# Designing an antibody Fv against a DUF6894 protein

The target is a DUF6894 domain-containing protein from Bradyrhizobium.

Target sequence: MTRYFFDYRPSDSEVAIDETGHELESLDAARAMAFAALGDAAFDKGRDAHEFRLTIDIREGSEVVGTATVTISTT

Starting Fv, with heavy (HC) and light (LC) chains each numbered sequentially: VH: QVELVQSGAEVKKPGESLKISCKGSGYTPEFSSIGWVRQAPGKGLEWMGEILFYDSATEYSPSFQGQVTISADKSISTAYLQWSSLKASDTAMYYCARRITTIYILRYWGQGTLVTVSS VL: DIALTQPASVSGSPGQSITISCTGTSSDIGGRSLVSWYQQHPGKAPKLMIYENSYRPSGVSNRFSGSKSGNTASLTISGLQAEDEADYYCSSKGSGRNEIVFGGGTKLTVL

Predicted complex (target, then binder):
């Protein structure tokens, strides 16, 4: 088990720093949790807005060990 | 459509046990946390704690640690709030609310369960 | 831990605009926290009105707007209507693990 932290960025200018984290068995588990959270946020925010870019940075201690991003745009 | 349906109102005496429920539908439960929020009569909202369905991990507010037990049955998408020995001060409205993991927004709320504890 | 301070009450007349403040006791609202606002009518569950400082959920009137500047978040209601009379709570992440903190609440009266 390793503690991973999930910093949520709903825009380029705003960030919510995760100071508590979650104990997970692997980085793959942390990535799965980040993708699930982004999927749910994208579903909710898509109902409220047309375009967005949401990012979660996954940290182990102070080191970012992964990044997950969802972008919805119109062409 | 996301819905959270709570169990009905309860009238109890001090010292009795109680378990109230919050059943969710319309979402994938593995990626959600269900939190519990207390509101004493005429008072504000207090976050009590939550449970993540993914691994049944629980977190408690320091004010409620050891005072209640939060649990879940993932197979029926239901979270529970439980007291082993009720006190009169536990009289309050109890809401469940769903949040997305790592995101601290309570978008979906249950209708509330009124718990009254009196002699 | 984190405390969010709101005025106990505010009032306004129909058609006016009012603003409800939410001030943190630390830098937790400043650059690190996303603020939500909830409306609660008597006997009803809270309803999300604003999230991530300024976003409105689907179905919330554009008369409601949110902003954050420094350590203070604000909810502004324009064109006040009688049905806006309710309690309003701000909220953000607390310092505890997965903790959510609510402000003390503001009772809005429409006169």
């Amino acid at each position: 088990m390793t503690r991973y932290f999930f910093d949520y960025r709903p825009s380029d200018s705003e960030v919510a720093i995760d100071e508590t984290g979650h104990e997970l068995e692997s980085l793959d588990a942390a990535r799965a949790m980040a993708f699930a959270a982004l999927g749910d946020a994208a579903f909710d925010k898509g109902r409220d807005a047309h375009e967005f870019r949401l990012t979660i940075d996954i940290r182990e201690g102070s080191e970012v060990v992964g990044t997950a991003t969802v972008t919805i745009s119109t062409t | 459509q996301v819905e959270l349906v709570q169990s009905g109102a309860e009238v109890k005496k001090p010292g009795e046990s109680l378990k109230i429920s919050c059943k969710g539908s319309g979402y994938t439960p593995e990626f959600s946390s269900i939190g519990w929020v207390r509101q004493a009569p005429g008072k504000g909202l207090e976050w009590m704690g939550e449970i993540l369905f993914y691994d049944s991990a629980t977190e408690y507010s320091p004010s409620f640690q050891g005072q209640v037990t939060i649990s879940a049955d993932k197979s029926i998408s239901t979270a529970y709030l439980q007291w082993s020995s009720l006190k009169a001060s536990d009289t309050a409205m109890y809401y469940c609310a769903r949040r997305i993991t790592t995101i601290y927004i309570l978008r979906y709320w249950g209708q509330g369960t009124l718990v009254t504890v009196s002699s | 831990d984190i405390a969010l301070t709101q005025p106990a009450s505010v009032s306004g007349s129909p058609g006016q605009s009012i603003t409800i403040s939410c001030t943190g006791t630390s830098s937790d609202i400043g650059g690190r926290s996303l603020v939500s606002w909830y409306q609660q009518h008597p006997g009803k569950a809270p309803k999300l009105m604003i999230y991530e400082n300024s976003y409105r959920p689907s179905g919330v009137s554009n008369r409601f707007s949110g902003s954050k500047s420094g350590n203070t978040a604000s909810l502004t209601i324009s064109g006040l209507q009688a049905e806006d009379e309710a309690d309003y709570y701000c909220s953000s992440k607390g310092s505890g693990r997965n903790e959510i903190v609510f402000g003390g609440g503001t009772k809005l009266t429409v006169l």

All structures and effects on binding come from computational prediction rather than measurement.

## Round 1

Problem: HC Phe31 rests against target Ala36, and HC Arg107 forms salt bridges with target Asp44 and Asp48. What do HC Phe31→Gly and HC Arg107→His do together?

Solution: Predicted binding is essentially unchanged, so the start remains the running best. Both new residues only graze the target, but a new salt bridge from HC Arg98 to Asp44 may compensate.

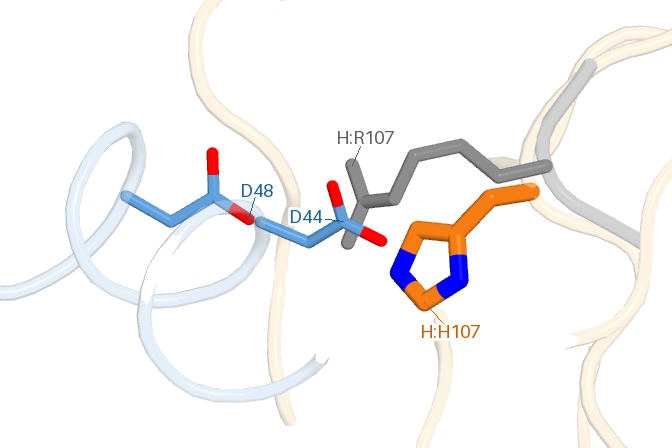
HC Arg107→His near target Asp44 and Asp48, with the old side chain gray, the new orange and target residues blue. Here and below, any dashes link polar atoms that lie close in one sampled model; only those that persist from model to model count as bonds in the text.

## Round 2

Problem: LC Glu99, in CDR-L3, makes no lasting target contact. Does LC Glu99→Thr matter?

Solution: It gives a large predicted gain and becomes the running best. Threonine also lacks steady contact, but HC Leu52 and HC Asp55 now reach target His22, and HC Glu59 meets target Thr20. Removing a negative charge may indirectly ease the approach to this acidic target.

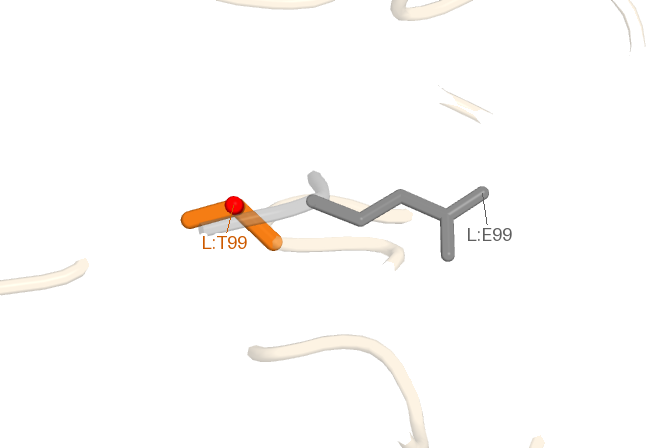
LC Glu99→Thr, with no target residue close enough to draw.

## Round 3

Problem: LC Leu34, in CDR-L1, lies against target Tyr8, Pro10 and Glu14. How does LC Leu34→Lys fare?

Solution: It ranks far worse and is dropped. The variant cannot be placed reliably, so contacts offer no explanation; burying a charge here may be costly.

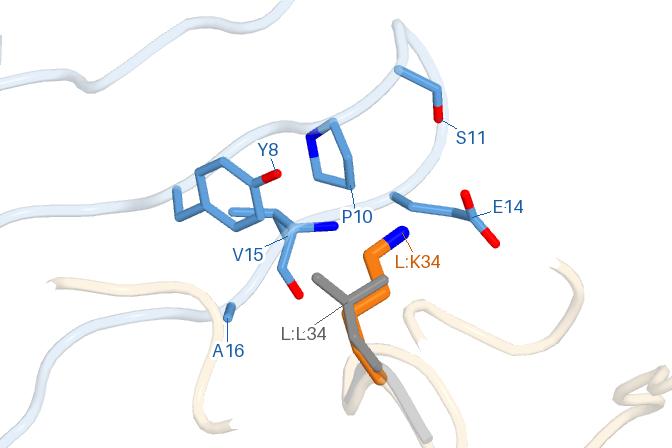
LC Leu34→Lys, overlaid on the earlier pose near target Tyr8, Pro10 and Glu14.

## Round 4

Problem: HC Ile103, in CDR-H3, touches target Tyr8 and Ala37. What follows from HC Ile103→Glu?

Solution: Predicted binding is reduced, so isoleucine stays. Glutamate meets target Ala41 but sits near target Asp44, probably trading hydrophobic packing for repulsion.

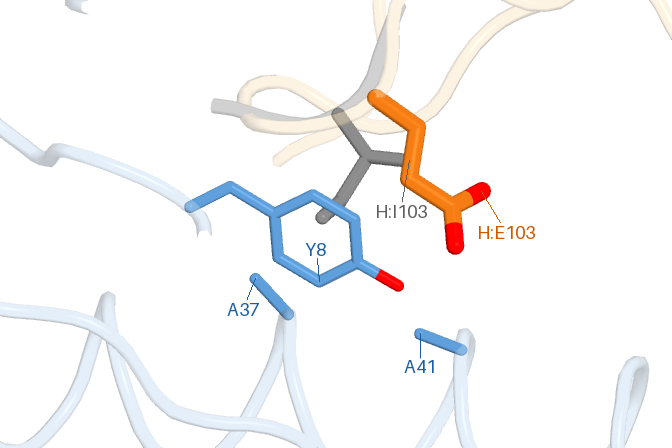
HC Ile103→Glu beside target Tyr8, Ala37 and Ala41.

## Round 5

Problem: HC Ala57, in CDR-H2, just brushes target His22. What does HC Ala57→Ile do?

Solution: The calculation strongly disfavors it, and it is discarded. Isoleucine finds no steady partner, while HC Asp55 loses its hydrogen bond to His22 and HC Glu59 leaves target Thr20. Hydrophobic bulk may unsettle the loop.

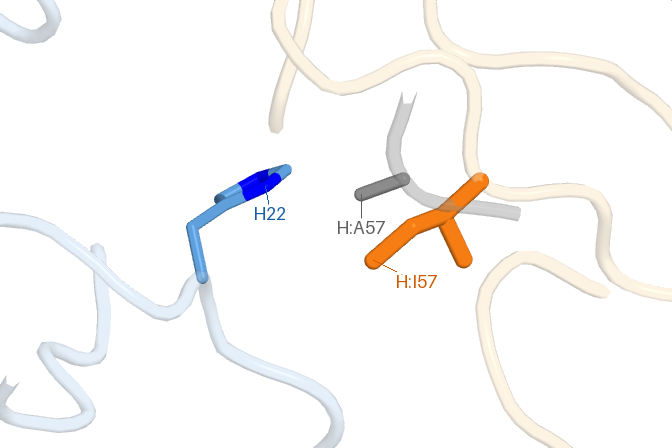
HC Ala57→Ile near target His22.

## Round 6

Problem: HC Thr102, in CDR-H3, contacts target Phe6. How does HC Thr102→Phe compare?

Solution: It ranks better and becomes the running best. The ring reaches target Phe6, His22, Met33, Ala37 and Ile56, apparently filling a largely hydrophobic pocket between helix and strands.

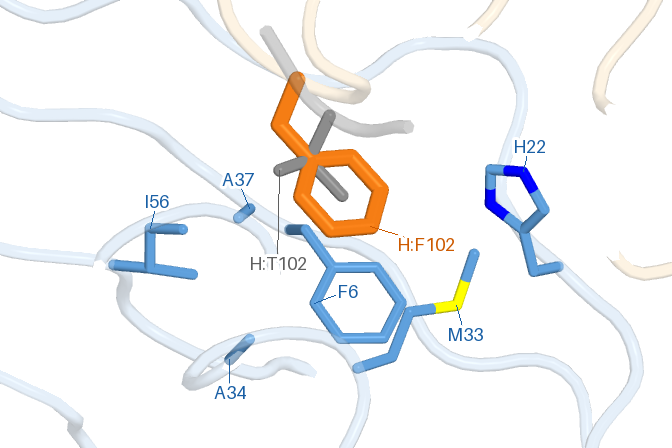
HC Thr102→Phe among target Phe6, His22, Met33, Ala37 and Ile56.

## Round 7

Problem: HC Phe102 now occupies that pocket. What happens with HC Phe102→Asn?

Solution: A large predicted loss follows, so phenylalanine stays. Asparagine only skims target Phe6, Tyr8 and Asp18; its amide probably sheds water without finding good hydrogen bonds.

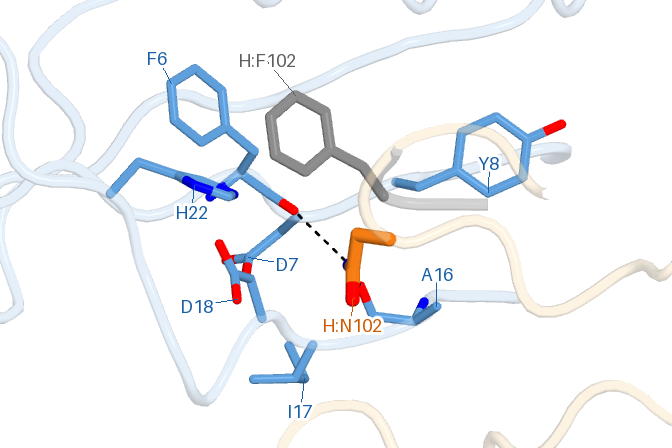
HC Phe102→Asn near target Phe6, Tyr8 and Asp18.

## Round 8

Problem: The backbone of LC Gly96, in CDR-L3, hydrogen-bonds to target Glu19. What does LC Gly96→Tyr change?

Solution: It ranks about the same and is not kept. Tyrosine hardly meets Glu19, but new hydrogen bonds from LC Asn98 to target Asp18, Thr20 and the Glu19 backbone may offset the lost one.

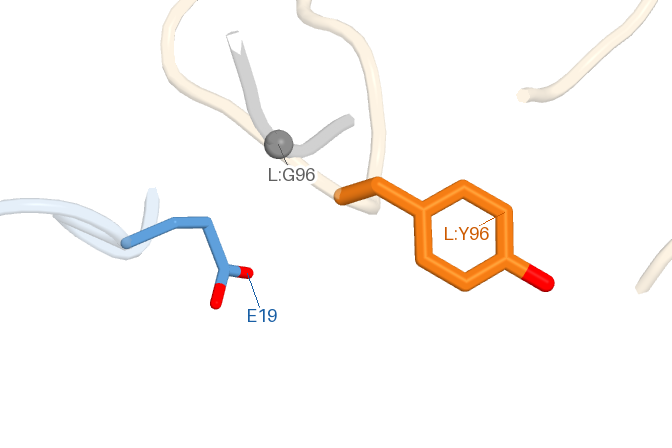
LC Gly96→Tyr beside target Glu19.

## Round 9

Problem: In the running best, LC Leu34 leans on target Pro10 and Glu14. Where does LC Leu34→Asp rank?

Solution: It ranks far worse, and leucine remains. Aspartate hydrogen-bonds to target Ser13 and the Glu14 backbone, but the packing disappears, as does the bond from LC Asn53 to Glu14. This site seems to suit neither charge.

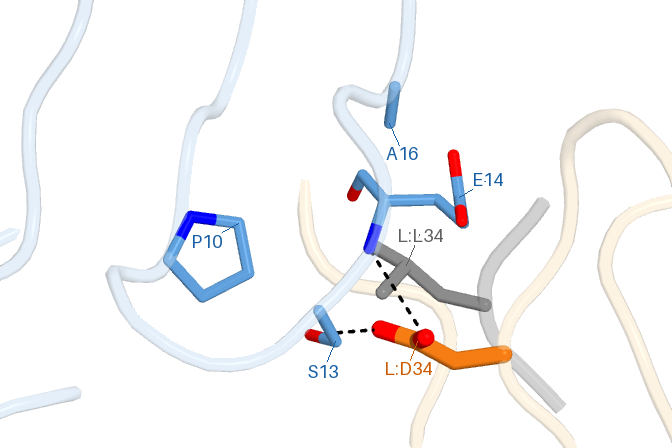
LC Leu34→Asp near target Pro10, Ser13 and Glu14.

## Round 10

Problem: LC Gly31, in CDR-L1, lightly touches target Ser13 and Glu14. Does LC Gly31→Gln make a difference?

Solution: Predicted binding is about the same, so glycine stays. Glutamine makes no persistent target contact and may simply face solvent.

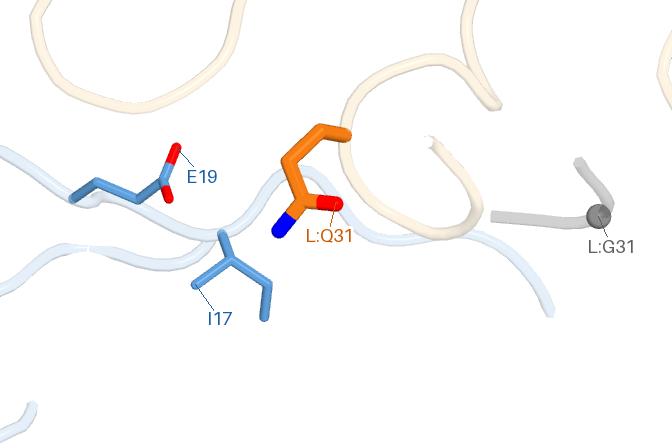
LC Gly31→Gln near target Ile17 and Glu19, with the old binder overlaid on the new pose.

## Round 11

Problem: Neither HC Ala57 nor LC Arg97, in CDR-L3, now contacts the target steadily. What comes of pairing HC Ala57→Asp with LC Arg97→Ser?

Solution: The pair is favored by the calculation and joins the running best. Aspartate brushes target His22, and serine target Glu19. Hydrogen bonds appear from HC Glu59 to target Thr20, from LC Asn98 to target Asp18, and between the LC Arg32 and target Val15 backbones. The benefit looks indirect, and neither mutation can be credited alone.

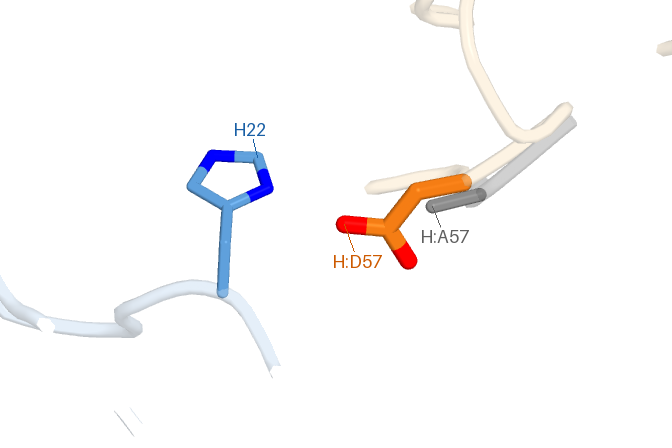
HC Ala57→Asp near target His22.

## Round 12

Problem: LC Leu34 sits against target Tyr8, Pro10 and Glu14. What is the effect of LC Leu34→Ile?

Solution: The ranking hardly moves, and leucine is retained. Isoleucine exchanges Tyr8 for target Val15 and Ala16, suggesting that a similarly sized aliphatic group serves equally well.

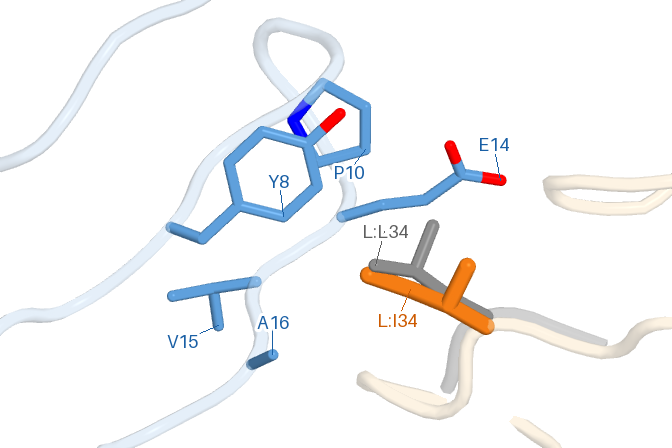
LC Leu34→Ile among target Tyr8, Pro10, Glu14, Val15 and Ala16.

## Round 13

Problem: HC Arg107, in CDR-H3, lies along target Asp44 and forms a salt bridge with target Asp48. How does HC Arg107→Thr fare?

Solution: It brings a predicted loss, so arginine stays. Threonine scarcely reaches Asp44, the salt bridge goes, and HC Tyr108 loses its hydrogen bond to Asp44. Charge may be only part of the reason, since histidine was tolerated within the round 1 pair.

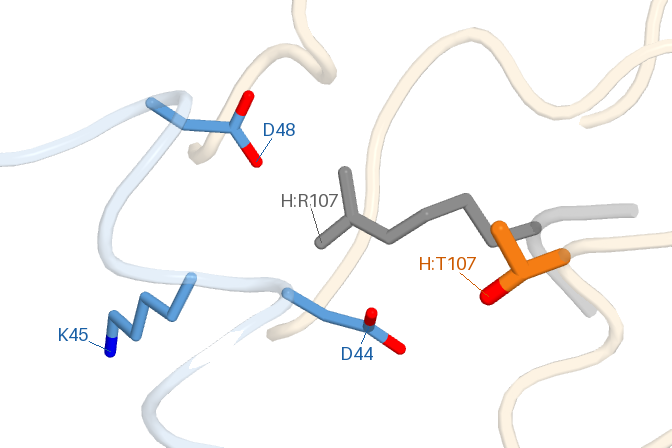
HC Arg107→Thr near target Asp44, Lys45 and Asp48.

## Round 14

Problem: LC Lys93, in CDR-L3, touches target Ala16 and hydrogen-bonds to the target Ile17 backbone. What does LC Lys93→Arg do?

Solution: Predicted binding is sharply reduced, and lysine is kept. Arginine holds the Ile17 bond and adds a salt bridge to target Glu19, but hydrogen bonds from LC Arg32 to target Val15 and HC Tyr108 to target Asp44 vanish. Its larger head may strain the fit.

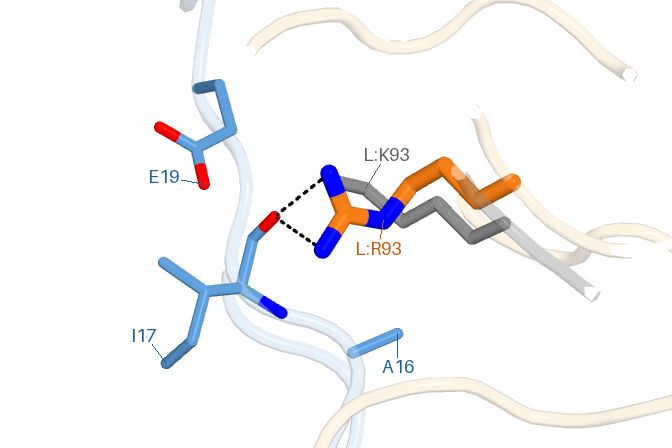
LC Lys93→Arg beside target Ala16, Ile17 and Glu19.

## Round 15

Problem: HC Phe102 fills the pocket by target Phe6, while LC Tyr55, in CDR-L2, contacts target His50 and Phe52. What happens with HC Phe102→Asn plus LC Tyr55→Lys?

Solution: The pair ranks worse and is dropped. Asparagine makes only glancing contacts, and lysine sits near the like charge of target Lys45. Round 7 suggests that asparagine could explain the loss, leaving lysine's role uncertain.

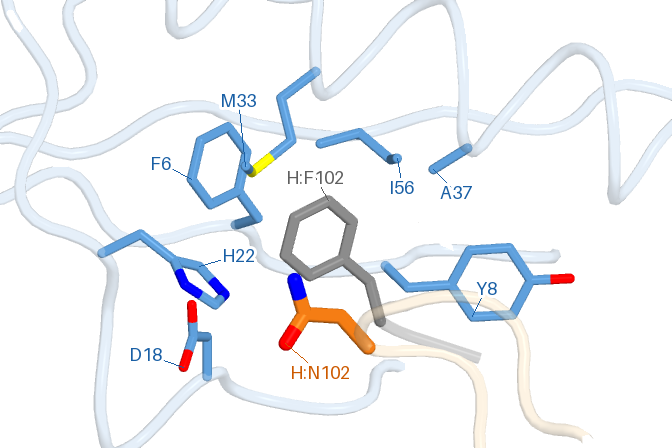
HC Phe102→Asn near target Phe6, His22, Met33, Ala37 and Ile56.

## Round 16

Problem: HC Phe31, in CDR-H1, touches target Met33 and Ala36; LC Leu34 touches target Tyr8, Pro10 and Glu14. How do HC Phe31→Met and LC Leu34→Phe fare together?

Solution: The calculation disfavors them, and neither is kept. Methionine adds contacts with target Ala37 and Asp40, while phenylalanine swaps Tyr8 for target Val15 and Ala16. HC Arg98 loses its salt bridge to Asp40, a plausible cost that cannot be assigned to either mutation.

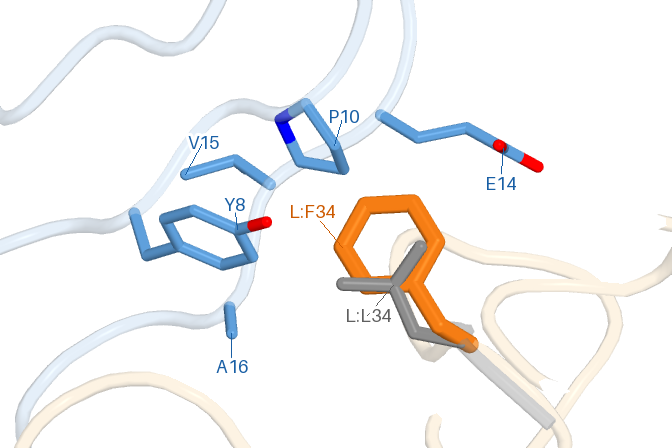
LC Leu34→Phe among target Tyr8, Pro10, Glu14, Val15 and Ala16.

## Round 17

Problem: HC Phe31 rests on target Met33 and Ala36, beside the pocket holding HC Phe102. What results from HC Phe31→Ile with HC Phe102→Gly?

Solution: Predicted binding is roughly unchanged, and the running best stands. Glycine largely vacates the pocket, but isoleucine adds target Ala37 and Asp40, HC Thr101 reaches target Phe6, and HC Leu52 meets target His22. This repacking may substitute for the ring, without burying an amide.

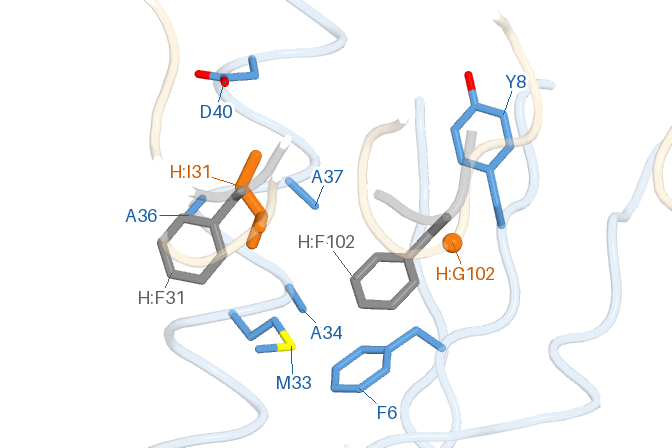
HC Phe102→Gly and HC Phe31→Ile near target Phe6, Met33, Ala36, Ala37 and Asp40.

## Round 18

Problem: LC Glu52, in CDR-L2, hydrogen-bonds to target Tyr8, touches target Pro10 and forms a salt bridge with target Lys45. What does LC Glu52→Arg do?

Solution: The predicted loss is large, so glutamate stays. Arginine still meets Tyr8 and Pro10 and bonds to the target Glu14 backbone, but the pose shifts and HC salt bridges to target Asp44 and Asp48 break. Reversing the charge beside Lys45 is the likely trigger.

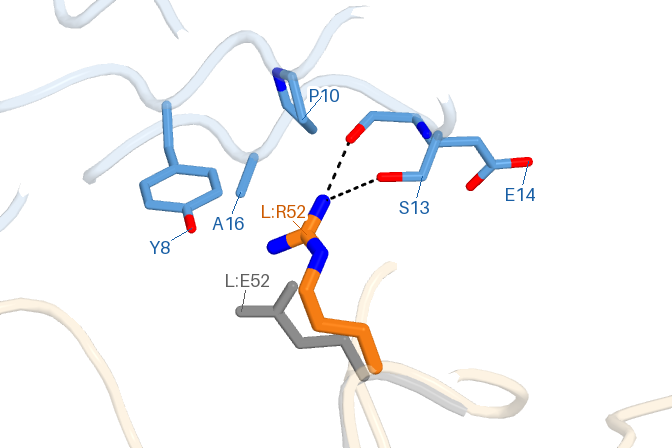
LC Glu52→Arg near target Tyr8, Pro10 and Glu14, with the old binder overlaid on the new pose.

## The final design and what the target wants

The round 11 design is best overall and ranks far better than the start. It carries HC Ala57→Asp, HC Thr102→Phe, LC Arg97→Ser and LC Glu99→Thr.

Final sequence: VH: QVELVQSGAEVKKPGESLKISCKGSGYTPEFSSIGWVRQAPGKGLEWMGEILFYDSDTEYSPSFQGQVTISADKSISTAYLQWSSLKASDTAMYYCARRITFIYILRYWGQGTLVTVSS VL: DIALTQPASVSGSPGQSITISCTGTSSDIGGRSLVSWYQQHPGKAPKLMIYENSYRPSGVSNRFSGSKSGNTASLTISGLQAEDEADYYCSSKGSGSNTIVFGGGTKLTVL

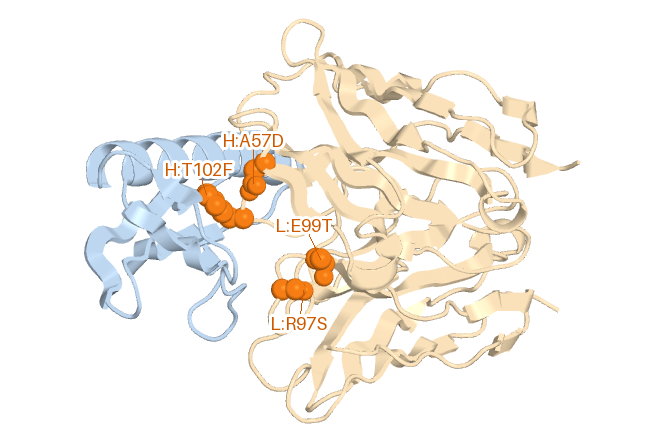
The final complex, with the target pale blue, the binder pale orange and side chains differing from the start as orange spheres.

The predictions favor a hydrophobic center: HC Ile100 against the target helix, HC Ile103 on target Tyr8, and leucine or isoleucine at LC position 34 over target Pro10. At HC position 102 they prefer phenylalanine to threonine or asparagine, although glycine is tolerated alongside HC Ile31.

Around this center they favor complementary charges, with HC Arg98 and HC Arg107 facing target Asp40, Asp44 and Asp48, and LC Glu52 facing target Lys45. LC Arg32, LC Lys93, LC Asn98 and HC Glu59 supply hydrogen bonds along the target loop from Val15 to Thr20. Away from direct contact, threonine is strongly favored over glutamate at LC position 99.

The predictions argue against charge at LC position 34, arginine at LC positions 52 and 93, isoleucine at HC position 57, glutamate at HC position 103 and threonine at HC position 107.